The target was a DUF86 domain-containing protein from Bradyrhizobium.

Target sequence: MAPSKTPAIRLLHIIGEAEAINRALDGVLRMDFEDSWVLQRAVEHGLLIISEAAKSLPSDLKDNAPNVAWRKIETLGNFLRHEYRDVDPELIWSITQDYLPNFLAAVRLLAESLREVESV

Starting nanobody, numbered sequentially along the chain: EVQLVESGGGVVQPGGSLRLSCAASGFTFSESEMSWVRQAPGKGPEWVSSIVSTGALLLYADSVKGRFTISRDNSKNTLYLQMNSLRPEDTALYYCAKEKSLFRVDFEYSSQGTLVTVSS

The two are predicted to dock like this:
Amino acid sequence: MAPSKTPAIRLLHIIGEAEAINRALDGVLRMDFEDSWVLQRAVEHGLLIISEAAKSLPSDLKDNAPNVAWRKIETLGNFLRHEYRDVDPELIWSITQDYLPNFLAAVRLLAESLREVESV
Amino acid sequence: EVQLVESGGGVVQPGGSLRLSCAASGFTFSESEMSWVRQAPGKGPEWVSSIVSTGALLLYADSVKGRFTISRDNSKNTLYLQMNSLRPEDTALYYCAKEKSLFRVDFEYSSQGTLVTVSS
């Protein structure tokens, strides 16, 4: 991660990656995901990217979204890197279906608040 | 009414072990995400570990990974934290918390917590 990037760019990386995961899974059934080595790896890598990007966000920015569990998101990458051979596809699926949408919504709101400030 | 009661704290020498328990009532424990949070003297709350309702995903703060193990017994409505290789910096009041979502910070504490003191 380059050190001088603006907070808005880092949020756009997170949003873009979450949206790419959603597009990859559009119309995909859980059983199809569980049978697809390629989709599993693509989604796991996308989650790793999100986790790393969250680590790079300034603490000041994260303080503006205190309802987001930033530390848990940051540690998700550690789990995926260390347990990748043992990670159940059902777990990865549940992360994308049960947890990722609310996270994405919160990050979008945070990014909108920065855009409104910069536009004015 | 959500009630969380922590126990198992005490005084232990560096390198020692303790097991914390959290008895839960007033909600469907088996469907809830649970966390351990600690507060050292003169510091703010610090997230320690989280576990999803099924136990399939375990997350740890970097400072405790490899030394602490979170677990749950849904048949007993009980959350556990096994703490090994304890260090003086682990000294804190430990609380368990019920989460709305893995990636959201919105939880309820027991008012008492359980004190862990690690000193030589």

All structures and binding effects described here were computed rather than measured.

The first candidate modeled was E33S with F103H, and it appeared to impair binding. In the starting binder, E33 in CDR1 hydrogen-bonded to target Y99 and lay against it. Binder F103, in CDR3, paired its backbone with target A69 and set its ring among target K72, I73 and Y99. The double mutant could not be placed reliably on the target. Either the shorter serine or the more polar histidine might have been responsible, and neither was kept.

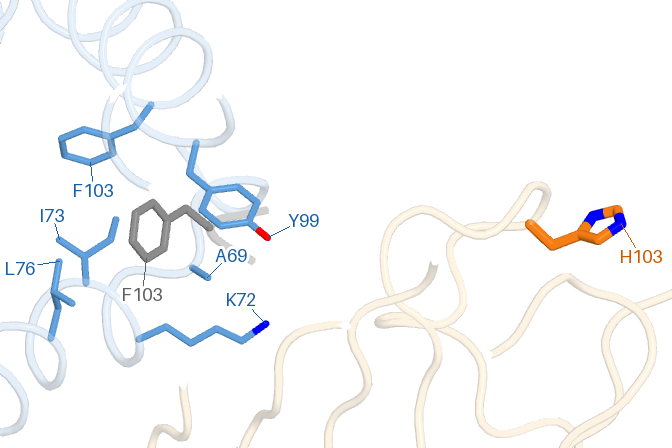
F103H laid onto the earlier design's pose, with the old side chain gray, the new one orange, and target residues including A69, K72, I73 and Y99 blue. Throughout, dashed lines are the polar contacts of just the one model drawn; the discussion ignores those that don't recur across predictions.

According to the prediction, L102S made the binder worse at holding the target. This CDR3 leucine had rested against target Y99 while its backbone hydrogen-bonded to target K72. No dependable pose emerged with serine. Since serine offers the same backbone groups, the missing hydrophobic side chain was the likelier cause, and leucine stayed.

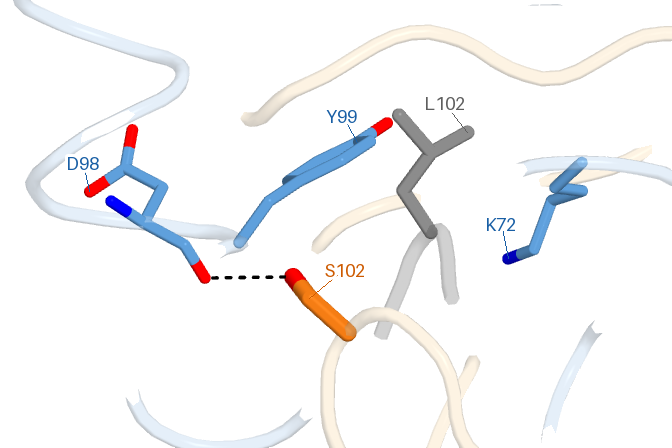
L102S with target K72, D98 and Y99.

Next came L57F with V105L. Relative to the start, still the best design so far, predicted affinity was lowered. Binder L57 in CDR2 had touched target F79 and L91, while V105 in CDR3 lay against target N67 and A69 and paired its backbone with that of N67. Both mutations added bulk and may have crowded their sites, but the pose was too uncertain to tell. The pair was dropped.

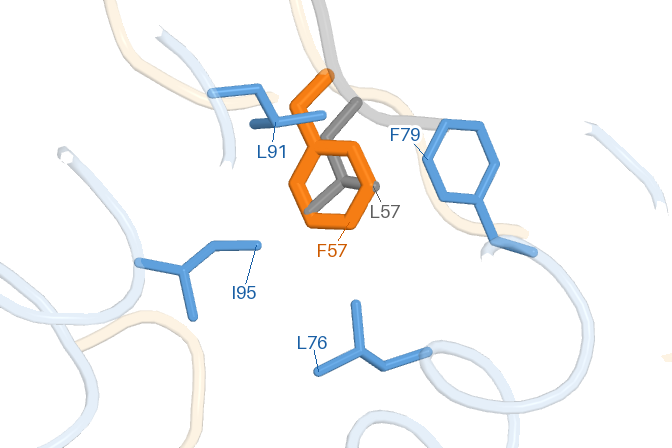
L57F with target L76, F79, L91 and I95.

When the binder took on V105T, the result was a large improvement in predicted binding. Threonine kept valine's backbone pairing with target N67 and its contacts with N67 and A69, and added a hydrogen bond to the backbone of target P66. Elsewhere, binder L57 gained contact with target L76. Threonine has nearly the shape of valine, with a hydroxyl replacing one methyl, so it probably preserved the fit while giving the target loop a polar partner. This became the best design so far.

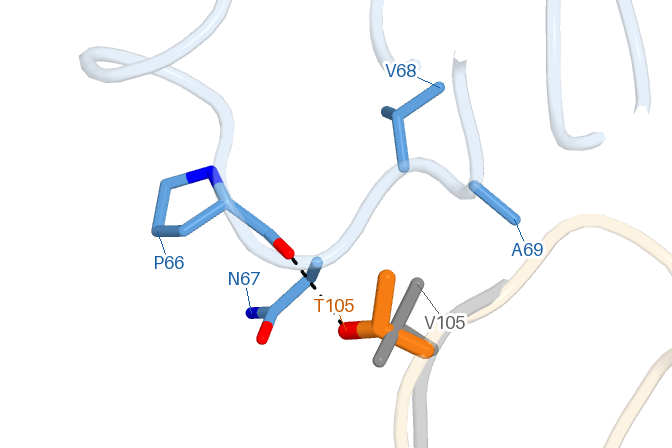
V105T with target P66, N67, V68 and A69.

For F103Y, the computed effect was strongly unfavorable for binding. The mutation added only a hydroxyl to the binder ring that had sat among target K72, I73 and Y99, yet no trustworthy pose remained. My reading was that the site lacked either room for that oxygen or a partner for it, as burying an unpaired hydroxyl is costly. Phenylalanine was retained.

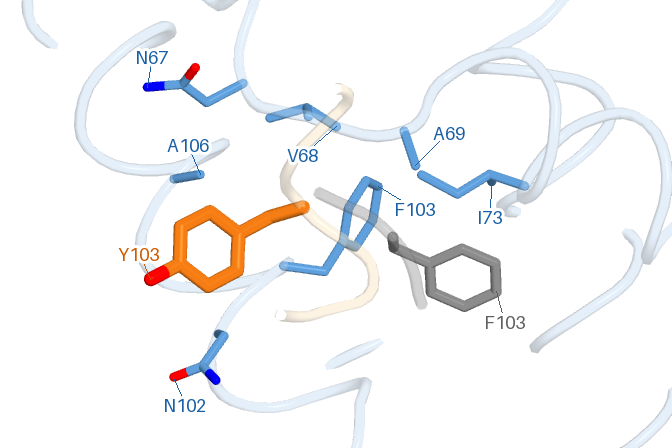
Binder F103Y with target residues including V68, A69, I73, F103 and A106.

Frankly, the mutant combining S50G and S101T looked like a long step backward in the prediction. Binder S50, at the start of CDR2, had only grazed target K72, and S101 in CDR3 had only brushed target Y99 and N102. Such faint contacts did not explain the loss, and the mutant had no reliable pose to inspect. This candidate alone could not apportion the blame, and both serines stayed.

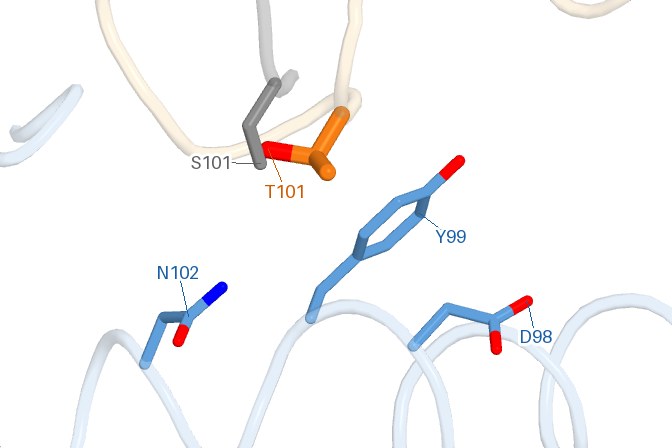
S101T with target D98, Y99 and N102.

Modeled next was E33D with A56R, and it appeared to enhance binding. The shorter aspartate kept the hydrogen bond to target Y99 but no longer packed against it. In CDR2, binder A56 had touched target L91, whereas arginine lay along target D88 and formed salt bridges with D88 and E90. A positive charge beside that acidic patch was an appealing explanation, although neither mutation was tested alone. Both were carried forward with V105T.

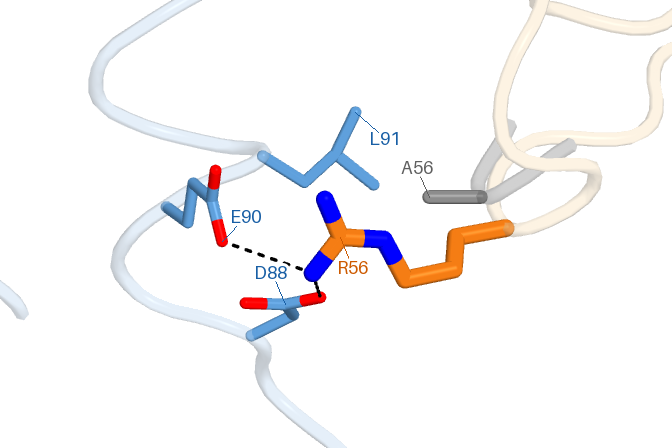
A56R with target D88, E90 and L91.

By the calculation, T105Y left the binder with a weaker hold on the target. Tyrosine kept the backbone pairing with target N67 and leaned on V68, A69 and K72, but gave up the hydrogen bond to P66 and the packing against N67. Other contacts shifted too: binder D33 and V52 settled against target Y99, and binder R104 against target A106, while binder R56 and L57 lost their packing on target D88 and L91, respectively. The new contacts apparently did not make up for the small threonine's fit, so T105 remained.

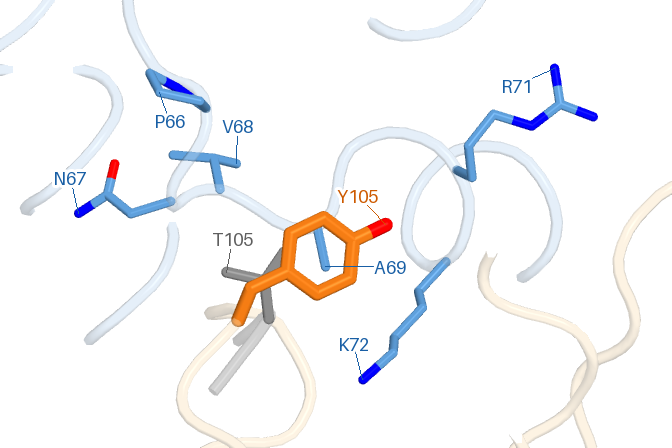
T105Y with target P66, N67, V68, A69, R71 and K72.

Then came R104L. Relative to the best design so far, predicted affinity was raised. This CDR3 arginine had hydrogen-bonded to the backbone of target N67 in the starting design, but by now it only skimmed target N67, A69 and K72. Leucine instead rested on target N102. Binder S101 gained a hydrogen bond to that same asparagine, T105 gained one to the backbone of target N67, and D33 packed against target Y99, although R56 lost its packing on target D88. A compact, uncharged side chain seemed to let the loop seat better, and R104L was carried forward.

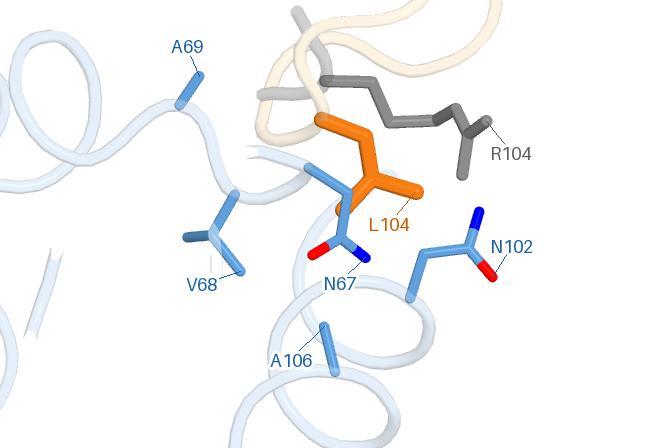
R104L with target N67, V68, A69, N102 and A106.

Giving the binder S50G and F103V together resulted in a large loss of predicted binding. Binder S50 had made only glancing contact with target K72, whereas binder F103 had engaged target A69, K72, I73 and Y99. Removal of the ring was the obvious suspect, but with two mutations and no credible pose, the glycine could not be cleared. Neither was adopted.

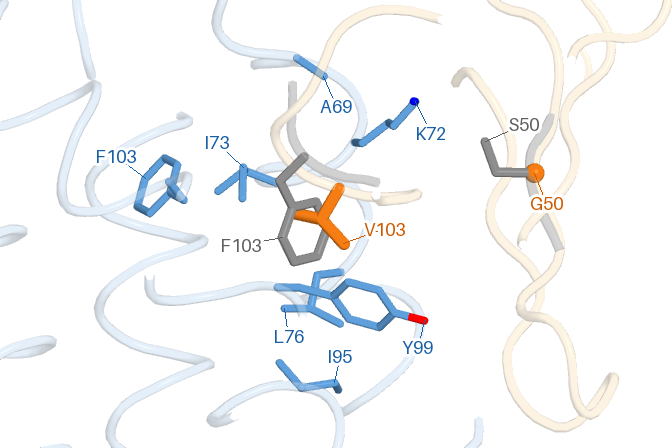
F103V and S50G laid onto the earlier design's pose, with target residues including A69, K72, I73 and Y99.

For F103V alone, the predicted effect was strongly unfavorable for binding. Again the complex could not be modeled with confidence, so this mutation needed no help from S50G to do harm. Valine is hydrophobic but short and branched, and it probably could not fill the space that the ring had occupied among target K72, I73 and Y99. The binder kept its phenylalanine.

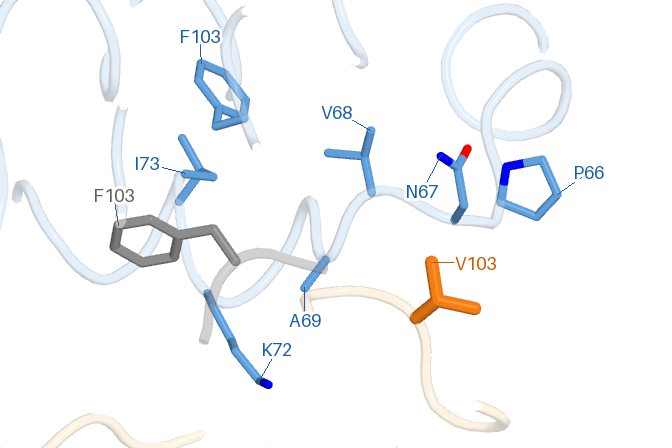
F103V laid onto the earlier design's pose, with target residues including V68, A69, K72 and I73.

Honestly, the single S50G mutant looked like a major setback in the calculation. Serine's light touch on target K72 gave way to no consistent contact, and the binder's framework residue W47 lost its packing against target T75. That was little visible change for so large an effect. The serine may have supported the neighboring tryptophan, or glycine may have loosened the strand. S50G was rejected, and it could well have contributed in both pairs that contained it.

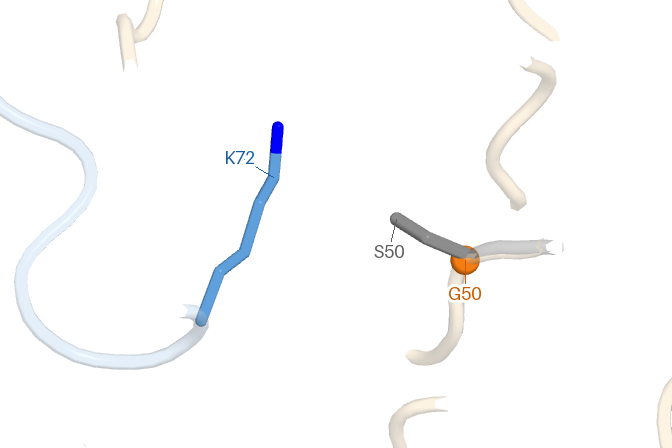
S50G with target K72.

The next case modeled was L104S, and it appeared to impair binding severely. Serine lost leucine's contact with target N102 and merely brushed target N67, A69 and K72. The hydrogen bond from binder S101 to target N102 and the packing of binder D33 on target Y99 also disappeared. Both had arrived with leucine, which suggested that it helped to position its surroundings and that simply removing arginine's charge was not enough. L104 stayed.

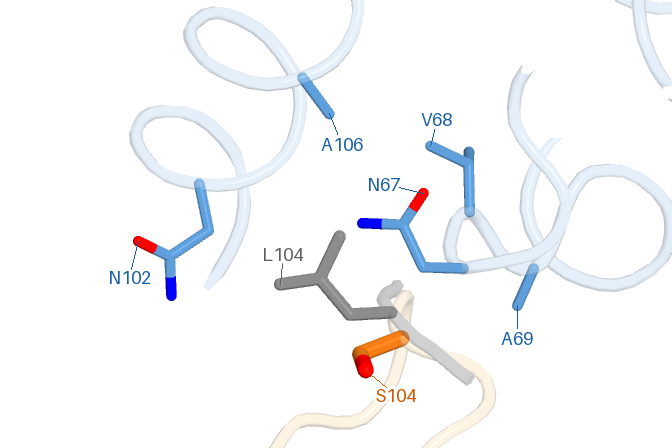
L104S with target N67, V68, A69, N102 and A106.

According to the prediction, L102N made the binder much worse at holding the target. Binder L102 had supplied packing against target Y99 and a backbone hydrogen bond to target K72, and its replacement yielded no convincing pose. Asparagine is close to leucine in size but polar. Together with the serine result, this pointed to a need for nonpolar surface against the tyrosine, and leucine was kept.

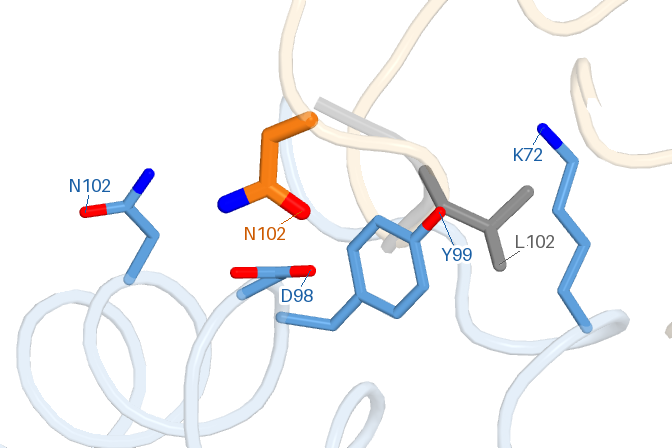
Binder L102N with target K72, D98, Y99 and N102.

With L58I, predicted affinity was neither appreciably raised nor lowered relative to the best design so far. Leucine and isoleucine at this CDR2 position both only grazed target F79. Moving the branch point of so peripheral a side chain presumably mattered little, and the mutation was not carried forward.

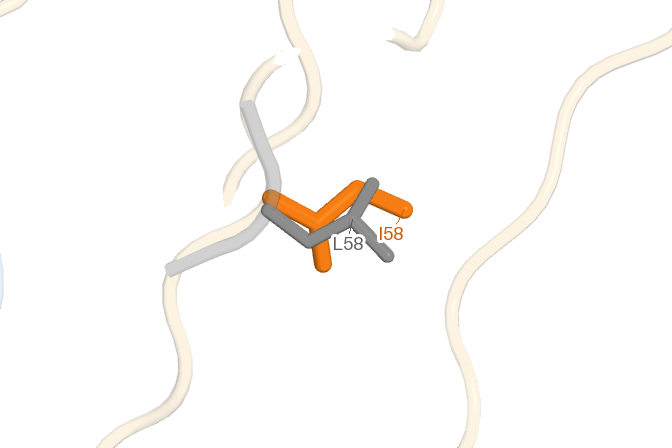
L58I, with no target residue close enough to be drawn.

When the binder took on L104W, the result was a large loss of computed binding. Tryptophan kept leucine's contact with target N102 and also reached target N67 and A106, so the contacts alone did not explain the outcome. Accommodating the large ring may have strained CDR3. With arginine and serine also ranking below it, leucine seemed to offer a suitable mix of moderate size and hydrophobicity, and it remained.

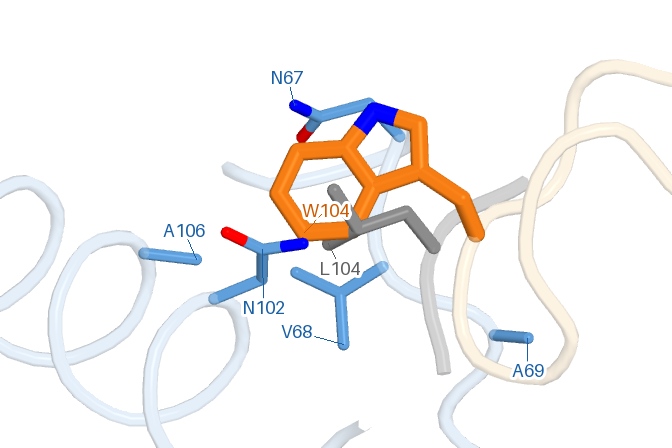
L104W with target N67, V68, A69, N102 and A106.

For D33T, the modeled effect on binding was strongly unfavorable. Threonine still hydrogen-bonded to target Y99 but no longer packed against it, and binder S101 lost its hydrogen bond to target N102. A hydrogen bond to the tyrosine was evidently not sufficient. The carboxylate, common to aspartate and the original glutamate, may have made a better acceptor or helped to organize CDR3. Aspartate was retained.

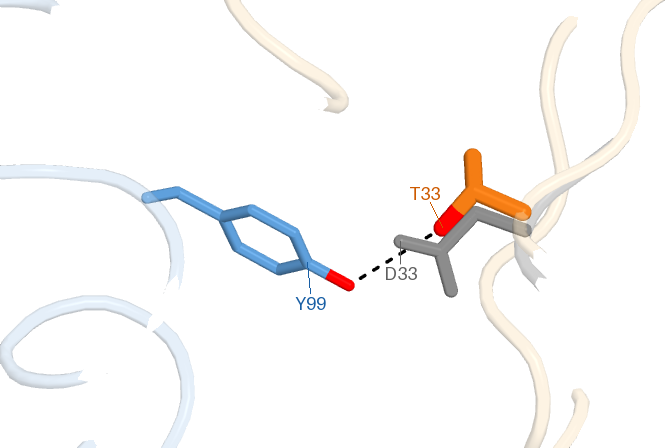
D33T with target Y99.

Frankly, the L59A mutant looked like a big step backward in the prediction. Binder L59, on the strand leaving CDR2, had lain against target K72 and T75, and the alanine version could not be placed with any certainty. A lone methyl group was probably too short to cover that stretch of helix, so leucine stayed.

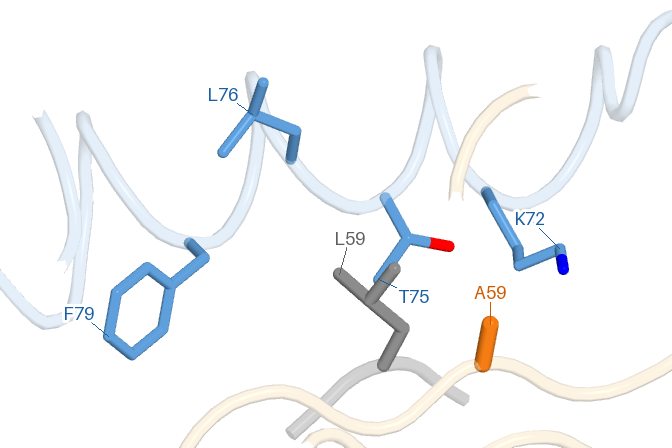
L59A with target K72, T75, L76 and F79.

The best design overall was the candidate that added R104L to V105T, E33D and A56R. It ranked far above the start in predicted binding, and its interface was modeled with confidence.

Final sequence: EVQLVESGGGVVQPGGSLRLSCAASGFTFSESDMSWVRQAPGKGPEWVSSIVSTGRLLLYADSVKGRFTISRDNSKNTLYLQMNSLRPEDTALYYCAKEKSLFLTDFEYSSQGTLVTVSS

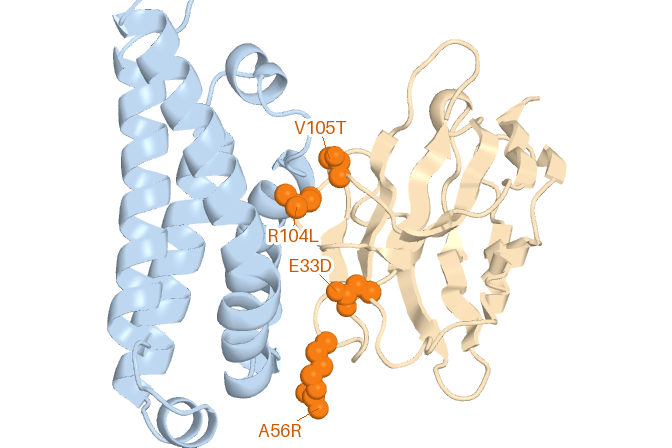
The whole final complex, with the target pale blue, the binder pale orange and the side chains that differ from the start shown as orange spheres.

Taken together, the predictions favored a binder that laid nonpolar side chains over the target's helices, around K72 and Y99. Binder position 103 did best with phenylalanine and position 102 with leucine. Binder W47, V52, L57 and L59 extended that surface, between them reaching target R71, T75, L76, F79 and L91 as well. At binder position 104, the preferred residue was a medium-sized hydrophobe, leucine, resting on target N102.

Around this core, the predictions favored closely fitted polar groups. Threonine at binder position 105 hydrogen-bonded to the loop backbone at target P66 and N67, binder E99 formed a salt bridge with target K72, and binder S101 hydrogen-bonded to target N102. Aspartate at 33, facing target Y99, and arginine at 56, facing target D88, were favored as a pair.

The mutations to avoid, on this computed evidence, were polar residues at binder position 102, tyrosine or valine at 103, a very small or very large residue at 104, a bulky ring at 105, threonine at 33 and alanine at 59. Sparse contact was no guarantee that a position was free to change: binder L58 tolerated isoleucine, but S50, which hardly met the target, could not become glycine without a large predicted cost.